Editing an antibody Fv against a bacterial PIN domain-containing protein

Target sequence: MVMVFLDSNTIIYLSKELIEIETIFSDDEEYAVSVITYMEVLGYDFDSNEEREFIEELLSSLTIIYIDEAISNKVIELKKVVKIKLPDAIICATTILYNSVLITNDIRLKNIQELKLNLIGI

Starting Fv sequence: VH: EVQLVQSGAEVKKPGSSVKVSCKASGYTFNNFGISWVRQAPGQGLEWMGEIRIRNGATYYAQKFQGRVTITADESTSTAYMELSSLRSEDTAVYYCARSIIVIGIGLAYWGQGTLVTVSS VL: NFMLTQPHSVSESPGKTVTISCTRSSGSINRRSLQWYQQRPGSAPTTVIYRGNKRPSGVPDRFSGSIDSSSNSASLTISGLKTEDEADYYCQSYDVSLKVMVFGGGTKLTVL

Folding the sequences together gives this model.
């Protein structure tokens, strides 16, 4: 099954309606988040209860991928070859190991050779 | 293309049960939920309940709690609604509809409806 | 639970504009979870407005939706009425905490 990963900013942009749901989600794909994205998004200080409720419903419908030894080892490899903060490294490593695509607006992630990206604009 | 195809019309006696099926195609079944909505003749739409396929969670309108059971079979991409202890006021068209991943898009895709007639 | 109240019927002439209201009885109306459905006799409902003011592909731009927070209500506005617009219209919202959907009672639109 082909998976598509979302990063924290993409989910926050959806909650703020800066990106349309229909441009991100298709009927034919399974969508997932790293547990890091899950924690970052639910830890975010939302402007309204409506935003928070939207995000809670969205996350409840996504596959959450937790950190295991393989992901940890991949993070260590990535940090040796690119300058990247730990949360981003975990998200990228998870996406790579699942042979998947990451939806993001962060153009700096292009520097990660093994990472397949779907870059979005705001 | 997204399709929801329901089982055929049924005639039932009071006190019996009915089980209506809803076969989904054209999308990844477990990415969404299935809601059940009924409409008595000349009346409005009445939400009965929903199943969220991925985790199997069910939610029911209070009016139907205890009488309705919503289930799904991922291997056949089919949802089911069973209504027990039927009464004449349960005569209605029963719809399945795909509920969305995210609140706010509502019920964009509907089955064709299944007429259930309860008569003595 | 809350209720959504709609007028029982509305009527207007072809080419004119009609507005159908939908008032929430308790709690604040939520644009993100407010839909409008059109239903013709013998057919399943179809979405004409979602998330309060957005149109699905294929729905004419003469259909519009709005929210009035001060009256705790939503409105469906249909301009340039056509005879094919004659149908029943339902608003619908969602109670996030209970995870239940609520339909309005429906409004019969007659185009005369």
């Amino acid at each position: 099954m082909v998976m598509v990963f979302l990063d924290s900013n993409t989910i926050i942009y959806l909650s703020k309606e800066l990106i349309e749901i229909e441009t991100i989600f298709s009927d034919d794909e399974e969508y997932a988040v790293s547990v890091i994205t899950y924690m970052e998004v639910l830890g975010y200080d939302f402007d309204s209860n409506e935003e928070r409720e939207f995000i809670e419903e969205l996350l409840s419908s996504l596959t959450i991928i937790y950190i295991d030894e393989a992901i940890s080892n991949k993070v260590i490899e990535l940090k040796k070859v690119v300058k990247i903060k730990l949360p981003d490294a975990i998200i990228c490593a998870t996406t790579i190991l699942y042979n998947s695509v990451l939806i993001t607006n962060d153009i700096r992630l292009k520097n990660i050779q093994e990472l397949k990206l779907n870059l979005i604009g705001i | 293309e997204v399709q929801l195809v329901q089982s055929g019309a049924e005639v039932k006696k009071p006190g019996s049960s009915v089980k209506v099926s809803c076969k989904a195609s054209g999308y990844t079944f477990n990415n969404f939920g299935i809601s059940w909505v009924r409409q008595a003749p000349g009346q409005g739409l009445e939400w009965m309940g929903e199943i969220r396929i991925r985790n199997g969670a069910t939610y029911y309108a209070q009016k139907f709690q205890g009488r309705v059971t919503i289930t799904a079979d991922e291997s056949t991409s089919t949802a089911y609604m069973e209504l027990s202890s039927l009464r004449s006021e349960d005569t209605a068209v029963y719809y399945c509809a795909r509920s969305i991943i995210v609140i706010g898009i509502g019920l964009a895709y509907w089955g064709q409806g299944t007429l259930v007639t309860v008569s003595s | 639970n809350f209720m959504l109240t709609q007028p029982h019927s509305v009527s207007e002439s072809p080419g004119k504009t009609v507005t159908i209201s939908c008032t929430r009885s308790s709690g604040s109306i939520n644009r993100r979870s407010l839909q409008w459905y059109q239903q013709r006799p013998g057919s399943a409902p179809t979405t004409v407005i979602y998330r309060g003011n957005k149109r699905p592909s294929g729905v004419p731009d003469r259909f519009s939706g709005s929210i009035d927070s001060s009256s705790n209500s939503a409105s469906l506005t249909i301009s340039g009425l056509k005879t094919e617009d004659e149908a029943d219209y339902y608003c619908q919202s969602y109670d996030v905490s209970l995870k239940v959907m609520v339909f309005g009672g429906g409004t019969k639109l007659t185009v005369l």

The site on this PIN domain-containing protein was strongly acidic. Its loops carried Glu17, Glu20 and Asp27, a strand carried Glu30, and its helices mixed Glu22, Glu50, Glu53 and Glu57 with nonpolar Ile21, Phe54 and Leu58. Residues are numbered sequentially along each chain, without an antibody numbering scheme.

All structures and binding outcomes here were computed predictions, not measurements. Each candidate was made from, and compared with, the parent, meaning the best design up to that point.

1. This candidate changed heavy-chain Asn31 to Gly, light-chain Asn30 to Asp and light-chain Pro56 to Ala. The predicted outcome was a loss of affinity, and the parent stayed. Heavy-chain Asn31 in CDR-H1 had hydrogen-bonded to the backbone of target Glu29, and light-chain Asn30 in CDR-L1 had rested against target Glu50, where an Asp might be repelled. The CDR-L2 proline had made no lasting contact. The variant could not be placed reliably on the target, so the cause remained open.

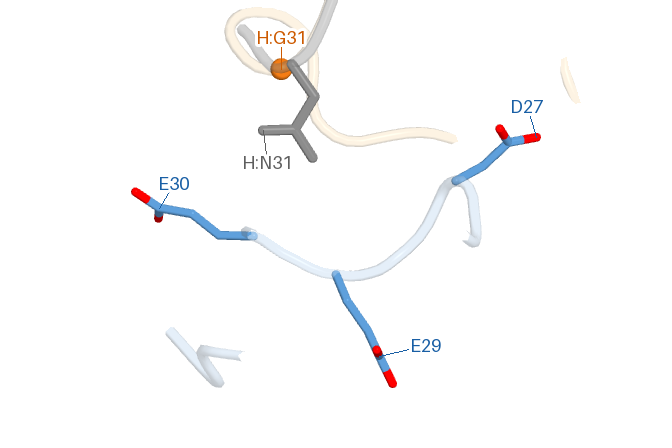
Heavy-chain Asn31 to Gly, overlaid on the parent's pose, with the old side chain gray, the new residue orange and target Asp27, Glu29 and Glu30 blue. Here and below, any dashes link polar atoms that lie close in one sampled model; the description keeps to bonds found in a majority of the models.

2. When it came to heavy-chain Ile101 to Leu, with light-chain Arg32 to Val and Val96 to Asn, predicted binding got far worse. In CDR-L1, Arg32 had formed a salt bridge with target Glu17 and a hydrogen bond to the backbone of target Ser15, neither of which a valine side chain can supply. Ile101 in CDR-H3 and Val96 in CDR-L3 had lain against target Ser61 and Glu53, respectively. No trustworthy pose emerged, and the edits were dropped.

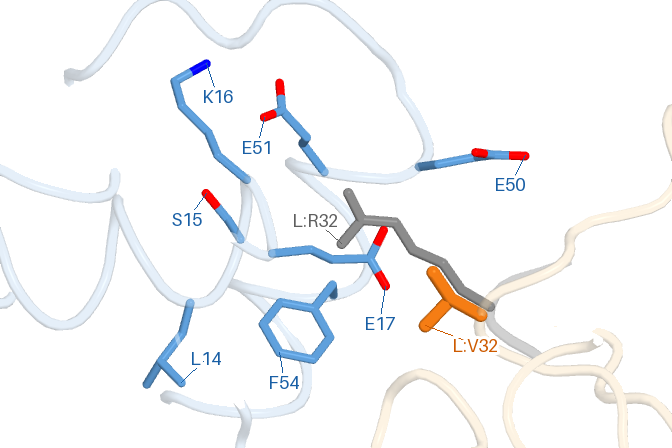
Light-chain Arg32 to Val, overlaid on the parent's pose near target Ser15, Glu17 and Glu50.

3. For the variant with heavy-chain Phe32 to Ser and light-chain Arg32 to Thr and Tyr50 to Arg, binding was expected to deteriorate sharply. The edits removed the CDR-L1 arginine, a CDR-H1 ring that lay against target Asp27, and a framework tyrosine that hydrogen-bonded to target Glu22. The new contacts were too uncertain to read, and the parent was kept.

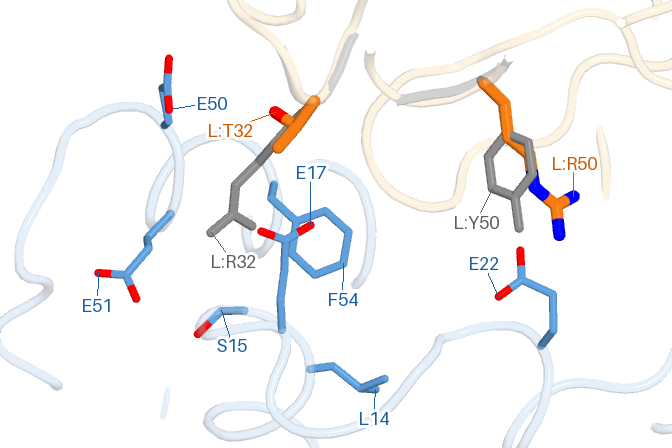
Light-chain Arg32 to Thr and Tyr50 to Arg, overlaid on the parent's pose near target Glu17 and Glu22.

4. The edits here were light-chain Asn30 to Ser, Arg32 to Phe and Tyr50 to Gly. The prediction was a large loss of affinity, so none was retained. Phenylalanine offered bulk but no charge for target Glu17, and glycine had no side chain to reach target Glu22. Either could have mattered, but the modelled pose was unreliable.

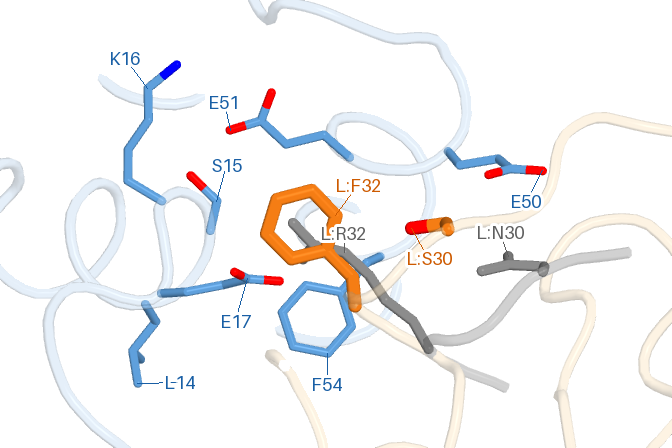
Light-chain Arg32 to Phe and Asn30 to Ser, with target Glu17, Glu50 and Phe54.

5. With heavy-chain Gly26 to Lys and light-chain Arg32 to Ile and Arg51 to Val, modelled binding got much worse, and the parent stood. Arg51 in CDR-L2 had formed salt bridges with target Glu20 and Glu22, while Gly26 in CDR-H1 had only grazed target Asp28. A lysine there apparently could not offset the missing light-chain arginines, though no dependable pose was available to check this.

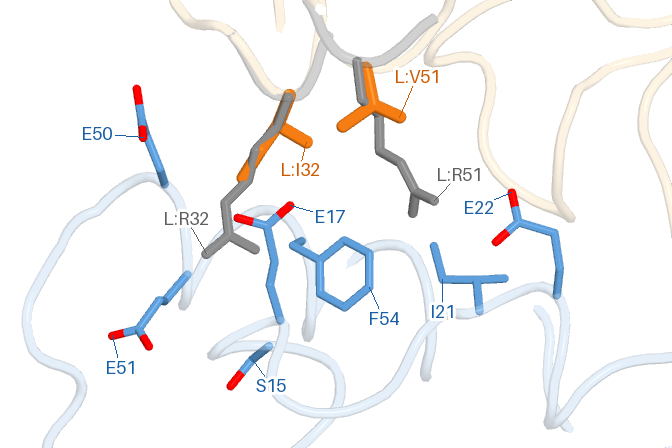
Light-chain Arg32 to Ile and Arg51 to Val, overlaid on the parent's pose near target Glu17, Ile21 and Glu22.

6. For heavy-chain Ile101 to Val with light-chain Arg32 to Thr and Tyr50 to Arg, binding was predicted to deteriorate greatly. The pose was again uncertain, and the edits were discarded. This light-chain pair had now fared badly beside different heavy-chain edits, which suggested that the original contacts with target Glu17, Glu22 or both were valuable.

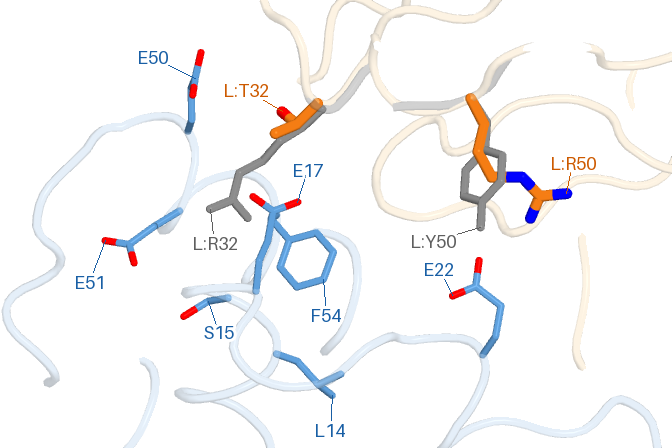
Light-chain Arg32 to Thr and Tyr50 to Arg, placed on the parent's pose beside target Ser15, Glu17 and Glu22.

7. The sole edit was light-chain Arg31 to Tyr. The predicted outcome was a large loss of affinity, and the arginine stayed. Like its CDR-L1 neighbour, it had formed a salt bridge with target Glu17. Although the variant had no reliable pose, the loss belonged to this position alone, most plausibly because neutral tyrosine could not replace the charge pairing.

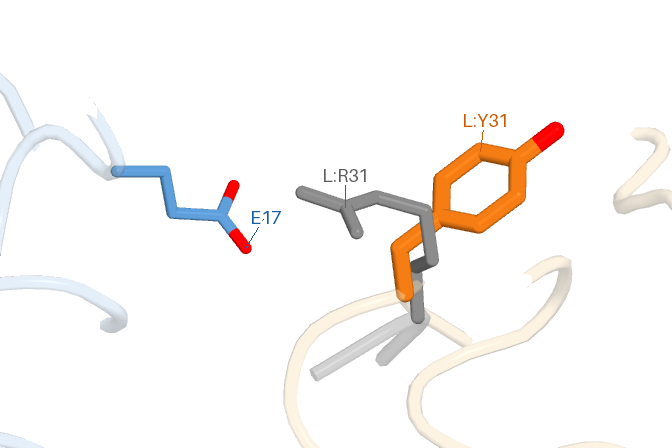
Light-chain Arg31 to Tyr, overlaid on the parent's pose beside target Glu17.

8. When it came to heavy-chain Thr28 to Ser, Phe32 to His and Arg54 to Ile, predicted binding got better, and this candidate became the parent. In CDR-H1, Ser28 made a backbone-to-backbone hydrogen bond with target Asp27, which the threonine had only brushed, while His32 touched Asp27 less than the phenylalanine had. In CDR-H2, Ile54 gave up a salt bridge to target Glu30 and hydrogen bonds to Ser61 and Thr63, settling against target Leu62 and Thr63 instead. Elsewhere, heavy-chain Arg52 gained a hydrogen bond to target Ser60, light-chain Arg32 a salt bridge to target Glu50, and light-chain Tyr94 contact with target Glu57. No single edit could be credited.

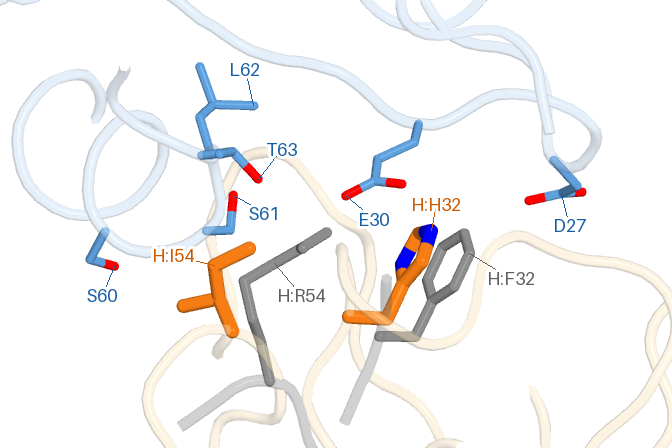
Heavy-chain Arg54 to Ile and Phe32 to His, with target Asp27, Glu30, Leu62 and Thr63.

9. For light-chain Arg31 to Pro, Arg51 to Gly and Val96 to Ile, binding was expected to deteriorate, and the parent was unchanged. Pro31 and Gly51 lost the salt bridges to target Glu17 and Glu22, and light-chain Arg32 traded its bridge to target Glu50 for contact with Phe54. The larger Ile96 reached target Glu57 as well as Glu53, seemingly too little to repay the lost charge pairs.

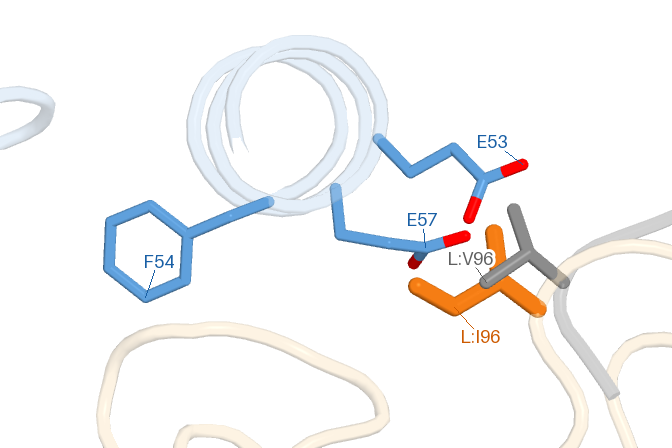
Light-chain Val96 to Ile, with target Glu53, Phe54 and Glu57.

10. This candidate changed only light-chain Arg32 to Asp. The computed outcome was a large loss of affinity, and the edit was rejected. The arginine had bridged target Glu17 and Glu50, so aspartate would put a negative charge between acids. No credible pose resulted. Because every candidate with a neutral replacement had also fared badly, losing the arginine probably mattered in addition to any repulsion.

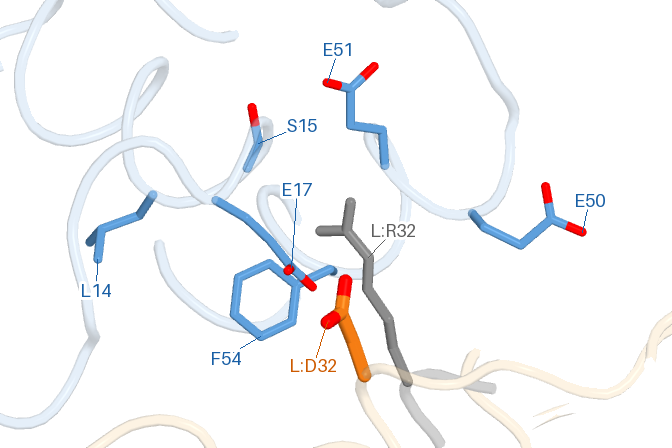
Light-chain Arg32 to Asp, with target Ser15, Glu17 and Glu50.

11. With heavy-chain Gly104 to Ser, predicted binding got better, and the edit was carried forward. The CDR-H3 glycine had made no consistent contact, and the serine only grazed target Glu57. That hardly explained the gain, although replacing a flexible glycine may have steadied the loop.

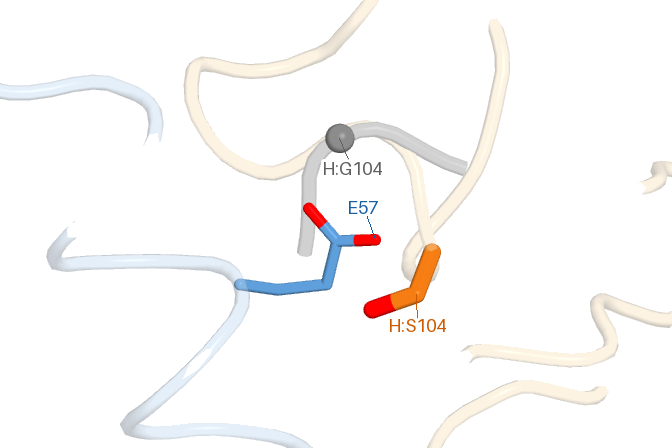
Heavy-chain Gly104 to Ser beside target Glu57, with the earlier binder overlaid on the variant's pose.

12. For heavy-chain Asn30 to Lys and Arg52 to His with light-chain Lys54 to Tyr, modelled binding deteriorated, and the edits were set aside. Lys30 in CDR-H1 gained a salt bridge to target Glu30. However, His52 in CDR-H2 lost the arginine's bridge to target Glu57 and hydrogen bond to Ser60, and Tyr54 in CDR-L2 lost the bridge to target Glu20. These losses appeared to outweigh the new charge pair and some rearranged heavy-chain packing.

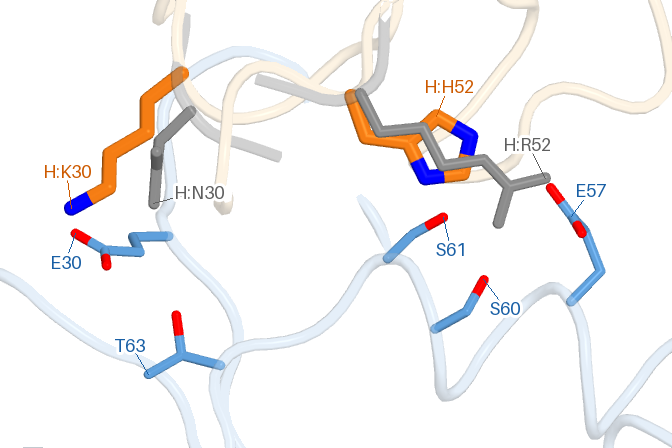
Heavy-chain Arg52 to His and Asn30 to Lys, with target Glu30, Glu57 and Ser60.

13. The edits were heavy-chain Arg52 to Thr and light-chain Ile29 to Lys and Asn30 to Phe. The prediction was a large loss of affinity, leaving the parent in place. Short Thr52 merely brushed target Ser60, neither new CDR-L1 residue held a contact, and the asparagine's packing against target Glu50 was gone. Light-chain Lys99 also lost its bridge to target Glu57, and heavy-chain Ser28 its bond to target Asp27. New CDR-H3 hydrogen bonds to Glu57 seemed a poor substitute for charged partners.

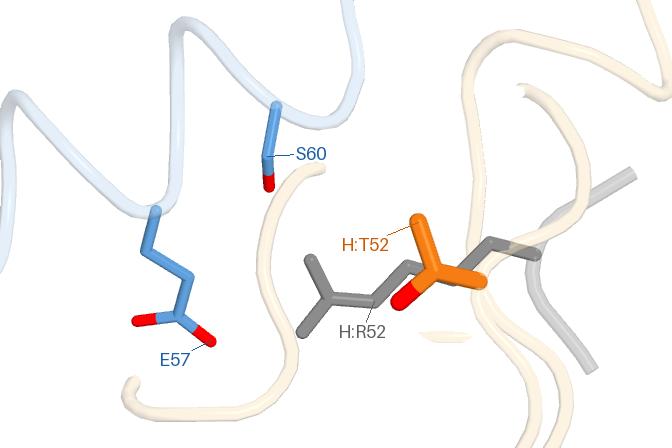
Heavy-chain Arg52 to Thr, with target Glu57 and Ser60.

14. When it came to heavy-chain His32 to Arg, Ile103 to Ala and Ile105 to Phe, predicted binding got better, giving a new parent. In CDR-H1, Arg32 formed a salt bridge with target Asp27 and a hydrogen bond to the backbone of target Ser26. In CDR-H3, Ile105 had met only target Ile21, whereas the broad ring of Phe105 also covered Phe54, Glu57 and Leu58. Ala103 gave up a faint touch on target Glu57, to which heavy-chain Ser104 now hydrogen-bonded. Charge pairing and nonpolar packing were both plausible causes, but were not tested separately.

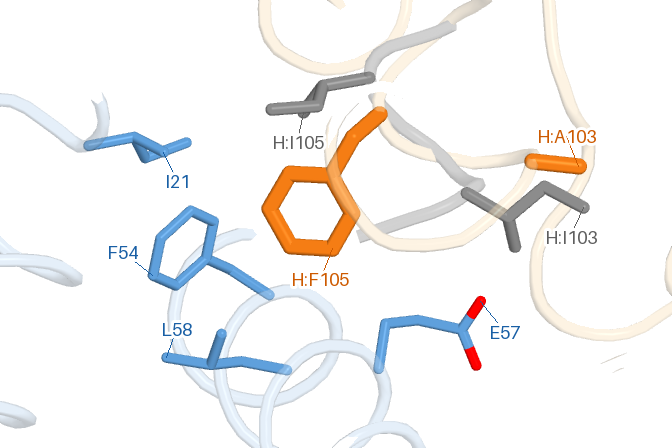
Heavy-chain Ile105 to Phe and Ile103 to Ala, with target Ile21, Phe54, Glu57 and Leu58.

15. For heavy-chain Ser28 to His and Val102 to Tyr with light-chain Lys54 to Tyr, binding was predicted to deteriorate severely, and the parent was kept. His28 preserved the backbone bond to target Asp27 but lost contact with Glu30. In CDR-H3, Tyr102 engaged target Ser60 and Ser61 rather than Glu57, and its bulk may have cost heavy-chain Asn31 its hydrogen bonds to the target backbone. Light-chain Tyr54 exchanged the salt bridge with target Glu20 for a hydrogen bond to Glu17. Renewed light-chain contacts with target Glu22 evidently did not compensate.

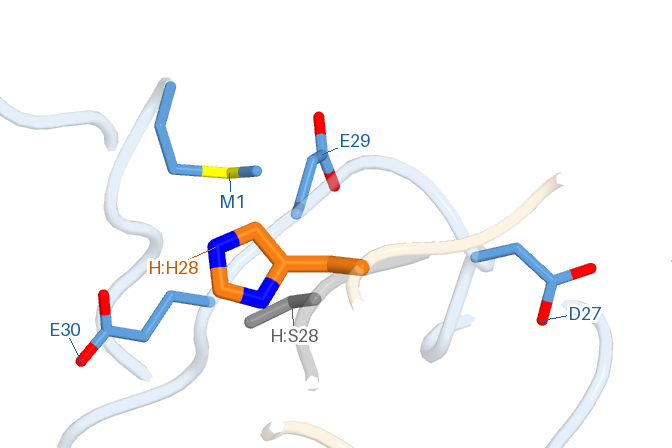
Heavy-chain Ser28 to His, with target Met1, Asp27 and Glu30.

The best design was candidate 14, predicted to bind far better than the start, with a confidently modelled interface. It carried heavy-chain Thr28 to Ser, Phe32 to Arg, Arg54 to Ile, Ile103 to Ala, Gly104 to Ser and Ile105 to Phe, with the light chain unchanged.

Final Fv sequence: VH: EVQLVQSGAEVKKPGSSVKVSCKASGYSFNNRGISWVRQAPGQGLEWMGEIRIINGATYYAQKFQGRVTITADESTSTAYMELSSLRSEDTAVYYCARSIIVASFGLAYWGQGTLVTVSS VL: NFMLTQPHSVSESPGKTVTISCTRSSGSINRRSLQWYQQRPGSAPTTVIYRGNKRPSGVPDRFSGSIDSSSNSASLTISGLKTEDEADYYCQSYDVSLKVMVFGGGTKLTVL

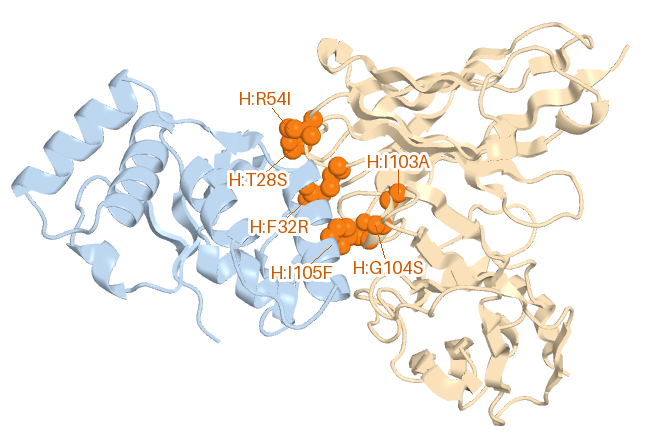
The final complex, with the target pale blue, the binder pale orange and side chains that differ from the start as orange spheres.

The predictions favored long, positively charged side chains facing the target's acids: light-chain Arg31 and Arg32 at Glu17, light-chain Lys54 at Glu20, heavy-chain Arg32 and Arg98 at Asp27, and heavy-chain Arg52 and light-chain Lys99 at Glu57. The evidence was firmest for the CDR-L1 arginines, each of which was edited alone.

Charge was not needed everywhere. In the heavy chain, the favored design placed aromatic Phe105 on the target's nonpolar helical patch, aliphatic Ile54 against target Leu62 and Thr63, and small polar Ser28 and Ser104 near target Asp27 and Glu57. Of these, only Ser104 was shown to help by itself. The predictions argued against neutral or acidic replacements for the CDR-L1 arginines and, less directly, against shortening heavy-chain Arg52, enlarging heavy-chain Val102, or replacing light-chain Tyr50, Arg51 or Lys54.